Mutating an antibody Fv against an ACT domain-containing protein

The target is an ACT domain-containing protein from Aestuariispira: MACFSVHAKSDPGSLPRVLEPFAKRGLVPAQVHVTRDRDDNGLLQIDLQMADMDLDTATTIGRSLNQIFGIQSVLVSEKVTG

The starting Fv, with heavy (HC) and light (LC) chains each numbered sequentially: VH: QVQLQESGPGLVAPSQSLSITCTVSGFSLTRYDVNWVRQPPGKGLEWLGMIFTLGNIAYNSALKSRLSISKDNSKSQVFLKMNSLHTDDTARYYCARGRVPGFDYWGQGTTLTVSS VL: DIVLTQSPASLSASVGETVTITCRASGNIRKRLAWYQQKQGKSPQLLVYYADNLGDGVPSRFSGSGSGTQYSLKINSLQPEDFGSYYCQHFAVPPLTFGGGTKLEIK

The predicted pose of the binder on its target:
């Protein structure tokens, strides 16, 4: 399972902007978790999990996400499902 | 107050395995990432890997085949395991809290010596 | 993997001087860069995050700058406590590699 850990400005448009590249590719995340950072009320933590996505594809998408306005970081990782 | 503390075996023979525990306090592992970093004597810093809040992991690709990172949120502990040790693994091992971007709190580190 | 090259590897300077340390990335890291200070025998401490934001409690004589592949840490009016080693680290894509370090010594 490929995972995207995103930190962005706490702007109402940040979450839609992160989701749009997946929607444009016809991809539906298996999970999306959004949390506002309590210690920095200017940041959102957005975690997306994608089933059946290889790491190379996820890395390519992660680079694209890093170019989005208001995104401070995007890290791609793996989750062991079993 | 935020603290991280590493504990490990100190001395290990080559070909054996390493297990280091990072115990954290002052923050929740459900809210912050934890990173592992090592530093050989007199040398620079090397990132080993990290475990994210939801349990997903990223490893240093050069070490991935030998590394395992896990955590227990309820015990506030993060675990680093490394197998097939050799003398080049001699280093001080740190855990550090992830703040984006950067590691804002570090443990004091624990020294591992790999020697016959 | 993105490689960070720090320059210089070592630097001698006097108290009161201003110094600049550079970090060059092998690919565009888009300001996903942090700077750390490590005094001898101690753990690293965060100085700068996101290329140009000071960490909590960091003196204003430290500043970071840069974009793309070129980044700098500047220390104005060096103090005795500023001598030690300095590292950059990127957060663009795992592995989150460090630069090779810069040792800052008293002249």

All structures and binding outcomes here are computational estimates, and none has been measured.

1. The starting Fv is our template, the best design so far. LC p.Leu96Val shortens a CDR-L3 side chain resting against target Leu75. Applied to the template, it is predicted to disfavor binding. The mutant cannot be placed reliably on the target, so we can only infer that valine falls short of Leu75.

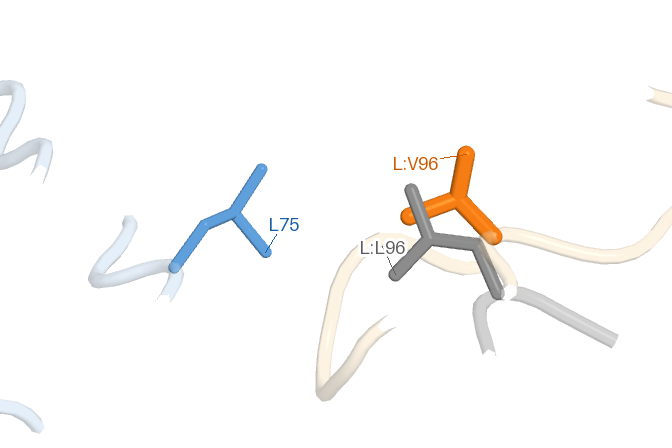
LC p.Leu96Val is shown with the old side chain in gray, the new one in orange and target Leu75 in blue. Dashes in these pictures mark polar contacts in a single prediction; the text follows the consensus of the predictions, so the two can differ.

2. HC p.Pro101His replaces a CDR-H3 proline with no consistent target contact. Association is predicted to be favored over the template, and this mutant takes its place. Histidine lies against target Gln72 and hydrogen-bonds to its backbone. Proline has no donor for such a bond, and the gain apparently outweighs lost LC contacts with target Asn66, Gln72 and Leu75.

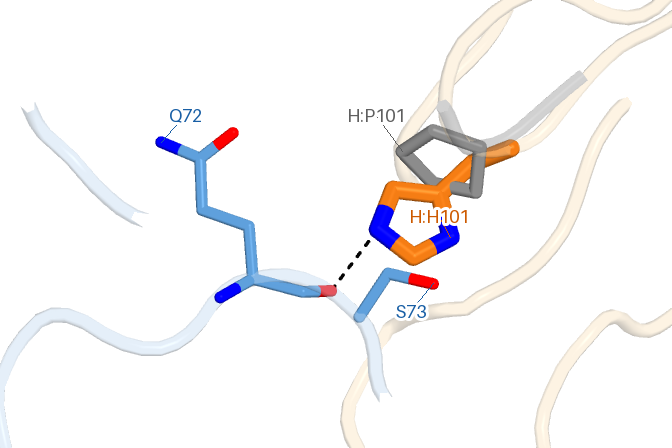
HC p.Pro101His is shown with target Gln72 and Ser73.

3. HC p.Arg31Asn removes a CDR-H1 arginine that now forms a salt bridge with target Asp39. The mutation seems to diminish predicted affinity, so arginine stays. Asparagine only grazes target Arg38, probably lacking the reach and charge to pair with the aspartate.

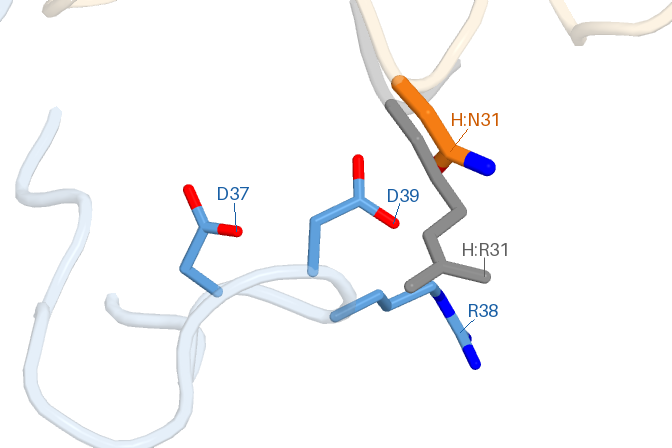
HC p.Arg31Asn is shown with target Asp37, Arg38 and Asp39.

4. HC p.Phe52Thr exchanges a CDR-H2 ring lying across target Ser5, Leu75 and Ser77. It is expected to yield a much looser binder and is dropped. No dependable bound arrangement emerges, but a small, polar threonine presumably cannot cover these strands as the ring does.

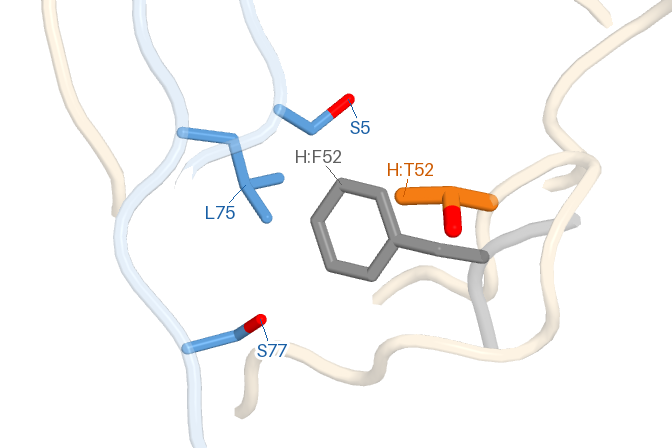
HC p.Phe52Thr is shown with target Ser5, Leu75 and Ser77.

5. This mutant combines HC p.Leu54Phe, HC p.Ile57Thr, HC p.Ala58Gly and LC p.Arg30Tyr. In CDR-H2, Leu54 touches target His33 and Asp47, Leu54 and Ile57 make backbone hydrogen bonds to target Lys79 and Glu78 respectively, and Ala58 brushes target Val76 and Ser77. LC Arg30 contacts target Asn66 and Gln67. The model says the combination greatly weakens the interface, so the template stands. Without a trustworthy complex, and with the mutations made together, none can be singled out.

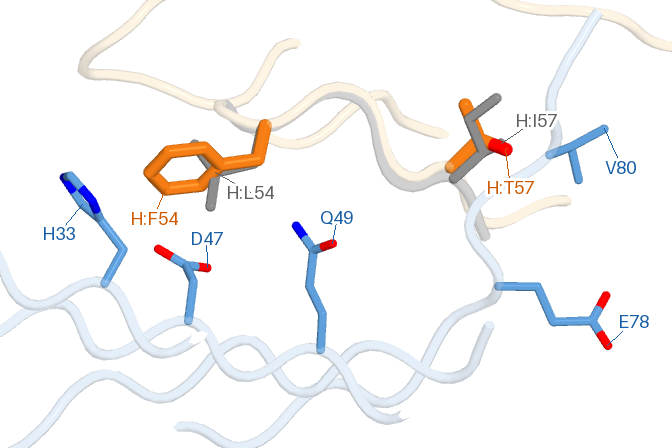
HC p.Leu54Phe and HC p.Ile57Thr are shown with target His33, Asp47, Gln49, Glu78 and Val80.

6. HC p.Tyr32Lys changes a CDR-H1 tyrosine hydrogen-bonded to target Asp39. Predicted binding is on par with that of the template, which is retained. Lysine forms salt bridges with target Asp37 and Asp39, while HC Arg99 gains contacts with target Ser5 and His7. The cost of pulling water from charged groups may cancel these gains.

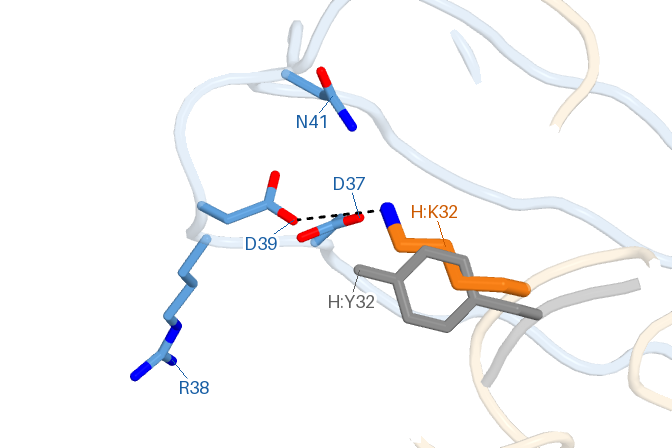
HC p.Tyr32Lys is shown with target Asp37, Arg38, Asp39 and Asn41.

7. HC p.Thr53Arg lengthens a CDR-H2 residue that scarcely reaches target Gln45 and Asp47. The mutation favors computed binding and joins the template. Arginine lies along Gln45, hydrogen-bonds to it and forms a salt bridge with Asp47. Its length and charge likely turn a near miss into useful contact.

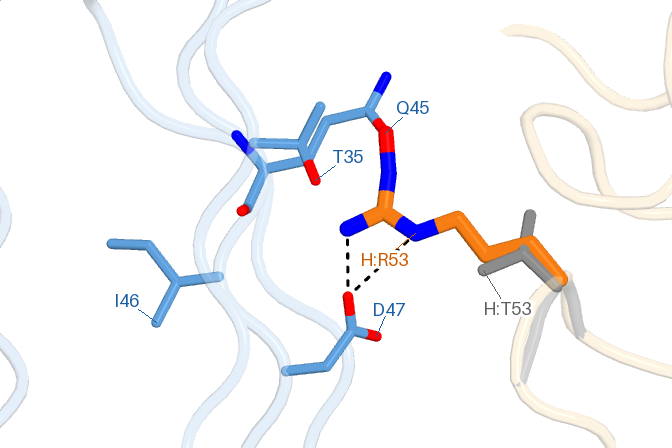
HC p.Thr53Arg is shown with target Thr35, Gln45, Ile46 and Asp47.

8. HC p.Phe52Leu puts an aliphatic side chain in place of the ring on target Ser5, Leu75 and Ser77. Predicted association is strongly disfavored relative to the template, so phenylalanine stays. The mutant has no reliable placement. Taken with threonine, this suggests that the position needs the ring's size or flatness as well as hydrophobicity.

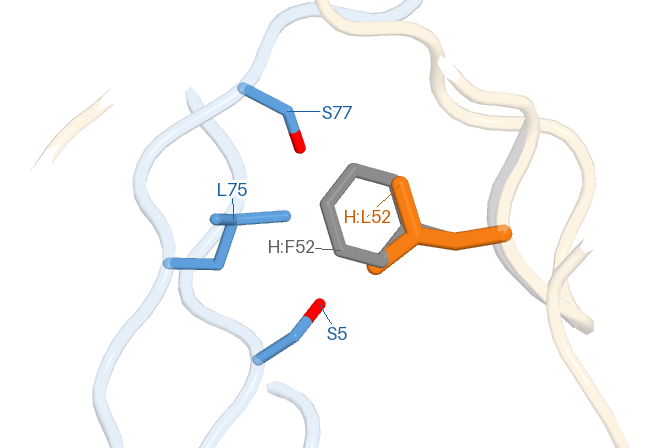
HC p.Phe52Leu is shown with target Ser5, Leu75 and Ser77.

9. HC p.Asn56Phe replaces a CDR-H2 asparagine that touches target Cys3 and hydrogen-bonds to target Ser5 and Ser77. It seems to diminish modelled affinity sharply and is discarded. The ring touches target Met1, Cys3, Gln49, Ser77, Glu78 and Lys79, but the asparagine's hydrogen bonds vanish, as does the backbone bond from HC Leu54 to target Lys79. Broader contact apparently cannot replace a good polar fit.

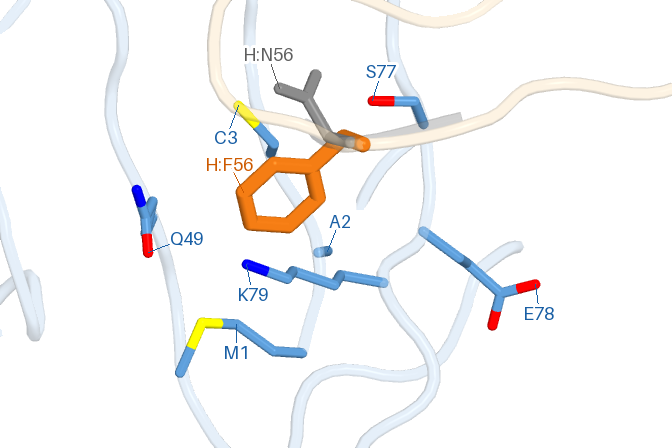
HC p.Asn56Phe is shown with target residues including Cys3, Ser77 and Lys79.

10. LC p.Pro94Leu alters a CDR-L3 proline set against target Leu75. It is predicted to yield a tighter binder, which becomes the template. Leucine touches the same residue, so its contacts alone do not explain the gain. The interface may resettle: among other shifts, HC Arg31 trades target Asp39 for Thr35 and Gln45, and HC Arg99 gains a hydrogen bond to target Ser5 as HC Asn56 loses its own.

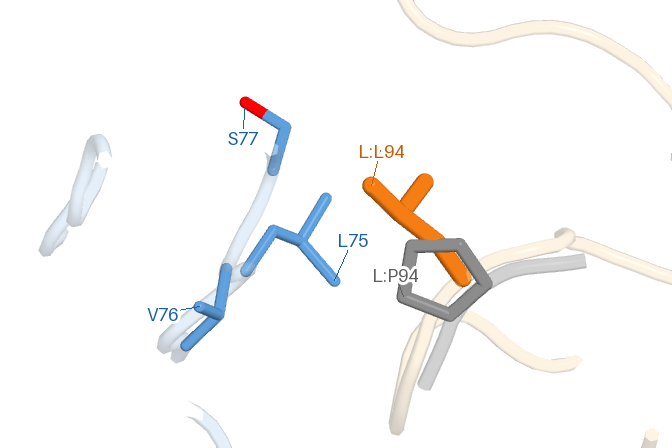
LC p.Pro94Leu is shown with target Leu75, Val76 and Ser77.

11. HC p.Arg99Leu removes a CDR-H3 arginine that hydrogen-bonds to target Ser5, His7 and Ser73 and leans on target Leu75. The model says this weakens the interface, so it is set aside. Leucine keeps only the Leu75 contact, and its inability to make those hydrogen bonds is the likely cost.

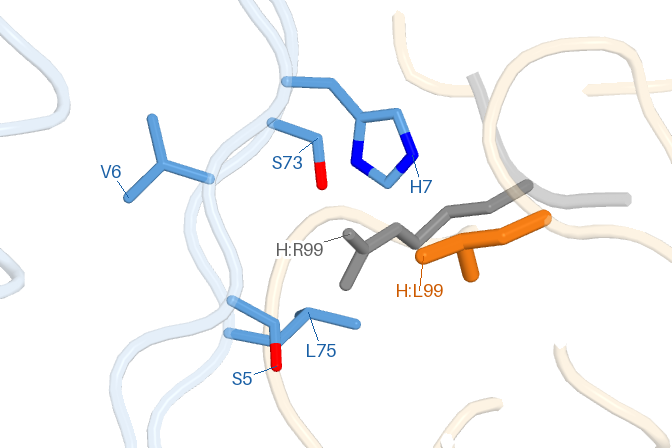
HC p.Arg99Leu is shown with target Ser5, Val6, His7, Ser73 and Leu75.

12. This mutant combines HC p.Tyr32Lys, HC p.Ile57Thr, LC p.Arg30Asn and LC p.Ala92Ile. HC Tyr32 now lacks a steady partner, HC Ile57 grazes target Ser77, LC Arg30 rests on target Gln67, and LC Ala92 brushes target Asn66, Val74 and Leu75. Predicted binding is better than the template's, and all four mutations carry forward. Lysine forms salt bridges with target Asp37 and Asp40, while the other new residues make only glancing contact. The bridges may help, but this lysine was neutral alone on an earlier template, so credit belongs to the set.

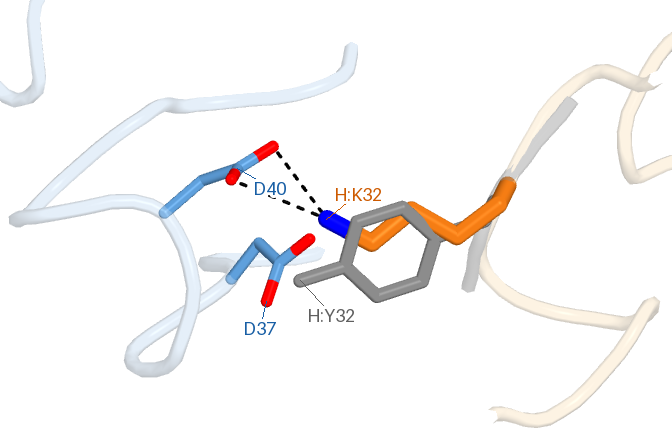
HC p.Tyr32Lys is shown with target Asp37 and Asp40.

13. This mutant combines HC p.Arg53Tyr, LC p.Tyr50Asp, LC p.Phe91Leu and LC p.Leu94Phe. HC Arg53 engages target Thr35, Gln45 and Asp47; the LC residues touch target Gln72, Ser73, and Leu75 with Ser77, respectively. Together the mutations strongly disfavor predicted binding and are dropped. HC Tyr53 offers target Asp47 a hydrogen bond instead of a salt bridge, LC Asp50 and Leu91 lose steady contact, and LC Phe94 meets target Leu75 and Val76. The losses plausibly add up, though their shares are unknown.

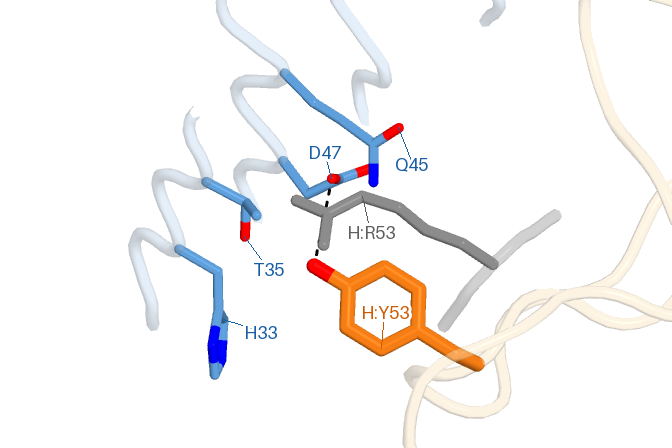
HC p.Arg53Tyr is shown with target His33, Thr35, Gln45 and Asp47.

14. HC p.Phe103Met changes a CDR-H3 residue with no lasting target contact. Computed association is on par with the template, which stays. Methionine finds no partner either, which probably explains the indifference.

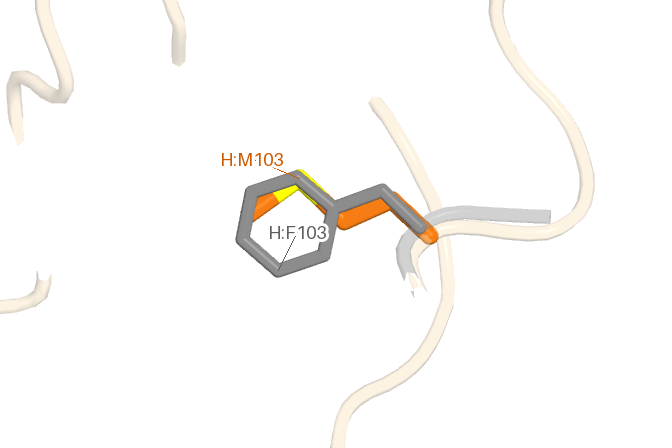
HC p.Phe103Met is shown with no target residue near enough to draw.

15. HC p.Arg99Lys keeps the charge of the arginine bonded to target Ser5, His7 and Ser73. It seems to diminish predicted affinity and is not kept. Lysine merely skims target Asp40. With the leucine result, this suggests that the site needs arginine's broad, hydrogen-bonding guanidinium group.

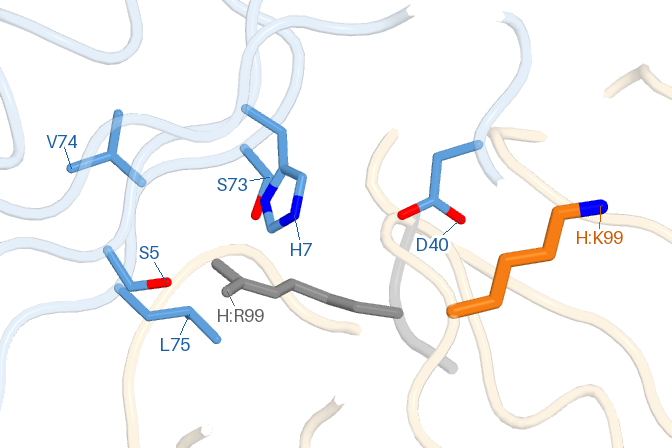
HC p.Arg99Lys is shown with target residues including Ser5, His7, Asp40 and Ser73.

16. LC p.Val93Gln replaces a CDR-L3 valine in marginal contact with target Leu75. It is expected to yield a binder equivalent to the template, so valine remains. Glutamine's contact is just as faint, suggesting that neither side chain contributes much.

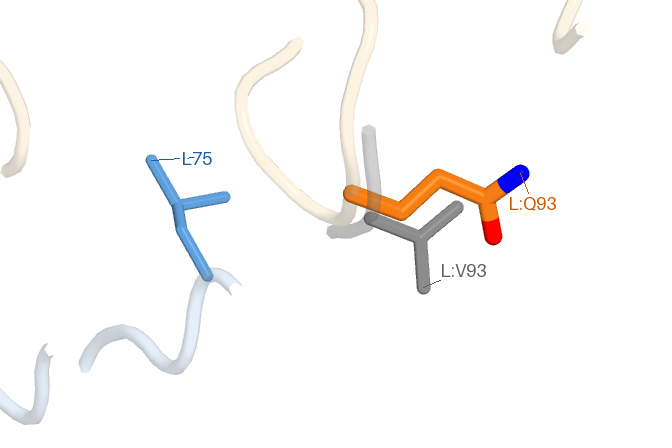
LC p.Val93Gln is shown with target Leu75.

17. This mutant combines HC p.Asn56Leu, HC p.Val100Leu, LC p.Phe91Leu and LC p.Leu96Arg. HC Asn56 contacts target Cys3, Ser77 and Lys79, HC Val100 meets target His7 and Gln72, and LC Phe91 and Leu96 touch target Ser73 and Leu75 respectively. The model says the set greatly weakens the interface, and the template stands. No credible complex results. Losing asparagine's hydrogen bond or placing a charge beside Leu75 could hurt, but neither is isolated here.

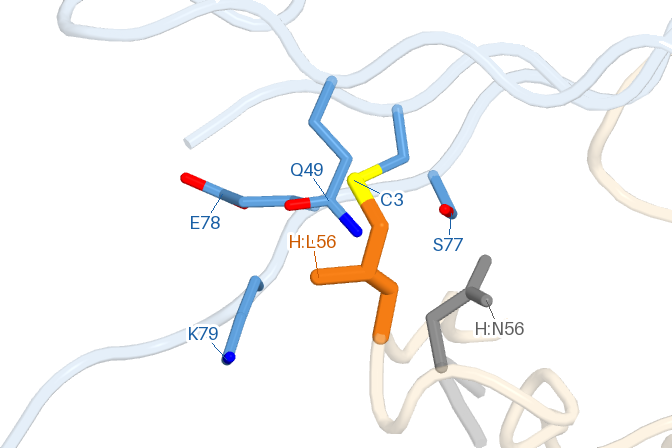
HC p.Asn56Leu is shown with target Cys3, Gln49, Ser77, Glu78 and Lys79.

The best design is mutant 12, predicted to bind far better than the starting Fv, with a confidently modelled interface. It carries HC p.Tyr32Lys, p.Thr53Arg, p.Ile57Thr and p.Pro101His, together with LC p.Arg30Asn, p.Ala92Ile and p.Pro94Leu.

Its sequence is: VH: QVQLQESGPGLVAPSQSLSITCTVSGFSLTRKDVNWVRQPPGKGLEWLGMIFRLGNTAYNSALKSRLSISKDNSKSQVFLKMNSLHTDDTARYYCARGRVHGFDYWGQGTTLTVSS VL: DIVLTQSPASLSASVGETVTITCRASGNINKRLAWYQQKQGKSPQLLVYYADNLGDGVPSRFSGSGSGTQYSLKINSLQPEDFGSYYCQHFIVLPLTFGGGTKLEIK

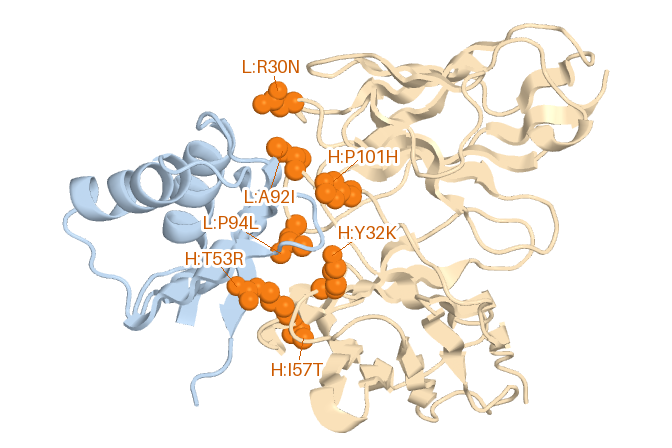
The final complex is shown with the target in pale blue, the binder in pale orange and side chains that differ from the start as orange spheres.

The predictions favor a hydrophobic cluster around target Leu75, with an aromatic ring at HC 52 and leucines at LC 94 and 96. Nearby they favor well-matched polar groups: arginine at HC 99 for target Ser5, His7 and Ser73, arginine at HC 53 for target Asp47, and a compact asparagine at HC 56 for target Ser77. Histidine is preferred to proline at HC 101, although its partner shifts from target Gln72 to Asp40. Less certain are HC Lys32 beside target Asp37 and Asp40, the aromatics at LC 50 and 91, and the never-mutated LC Arg32, which bonds to the target backbone at Asn66, Ile71 and Gln72.

The predictions argue against shrinking HC Phe52 or LC Leu96, putting a bulky hydrophobe at HC 56, or assuming that lysine can stand in for HC Arg99.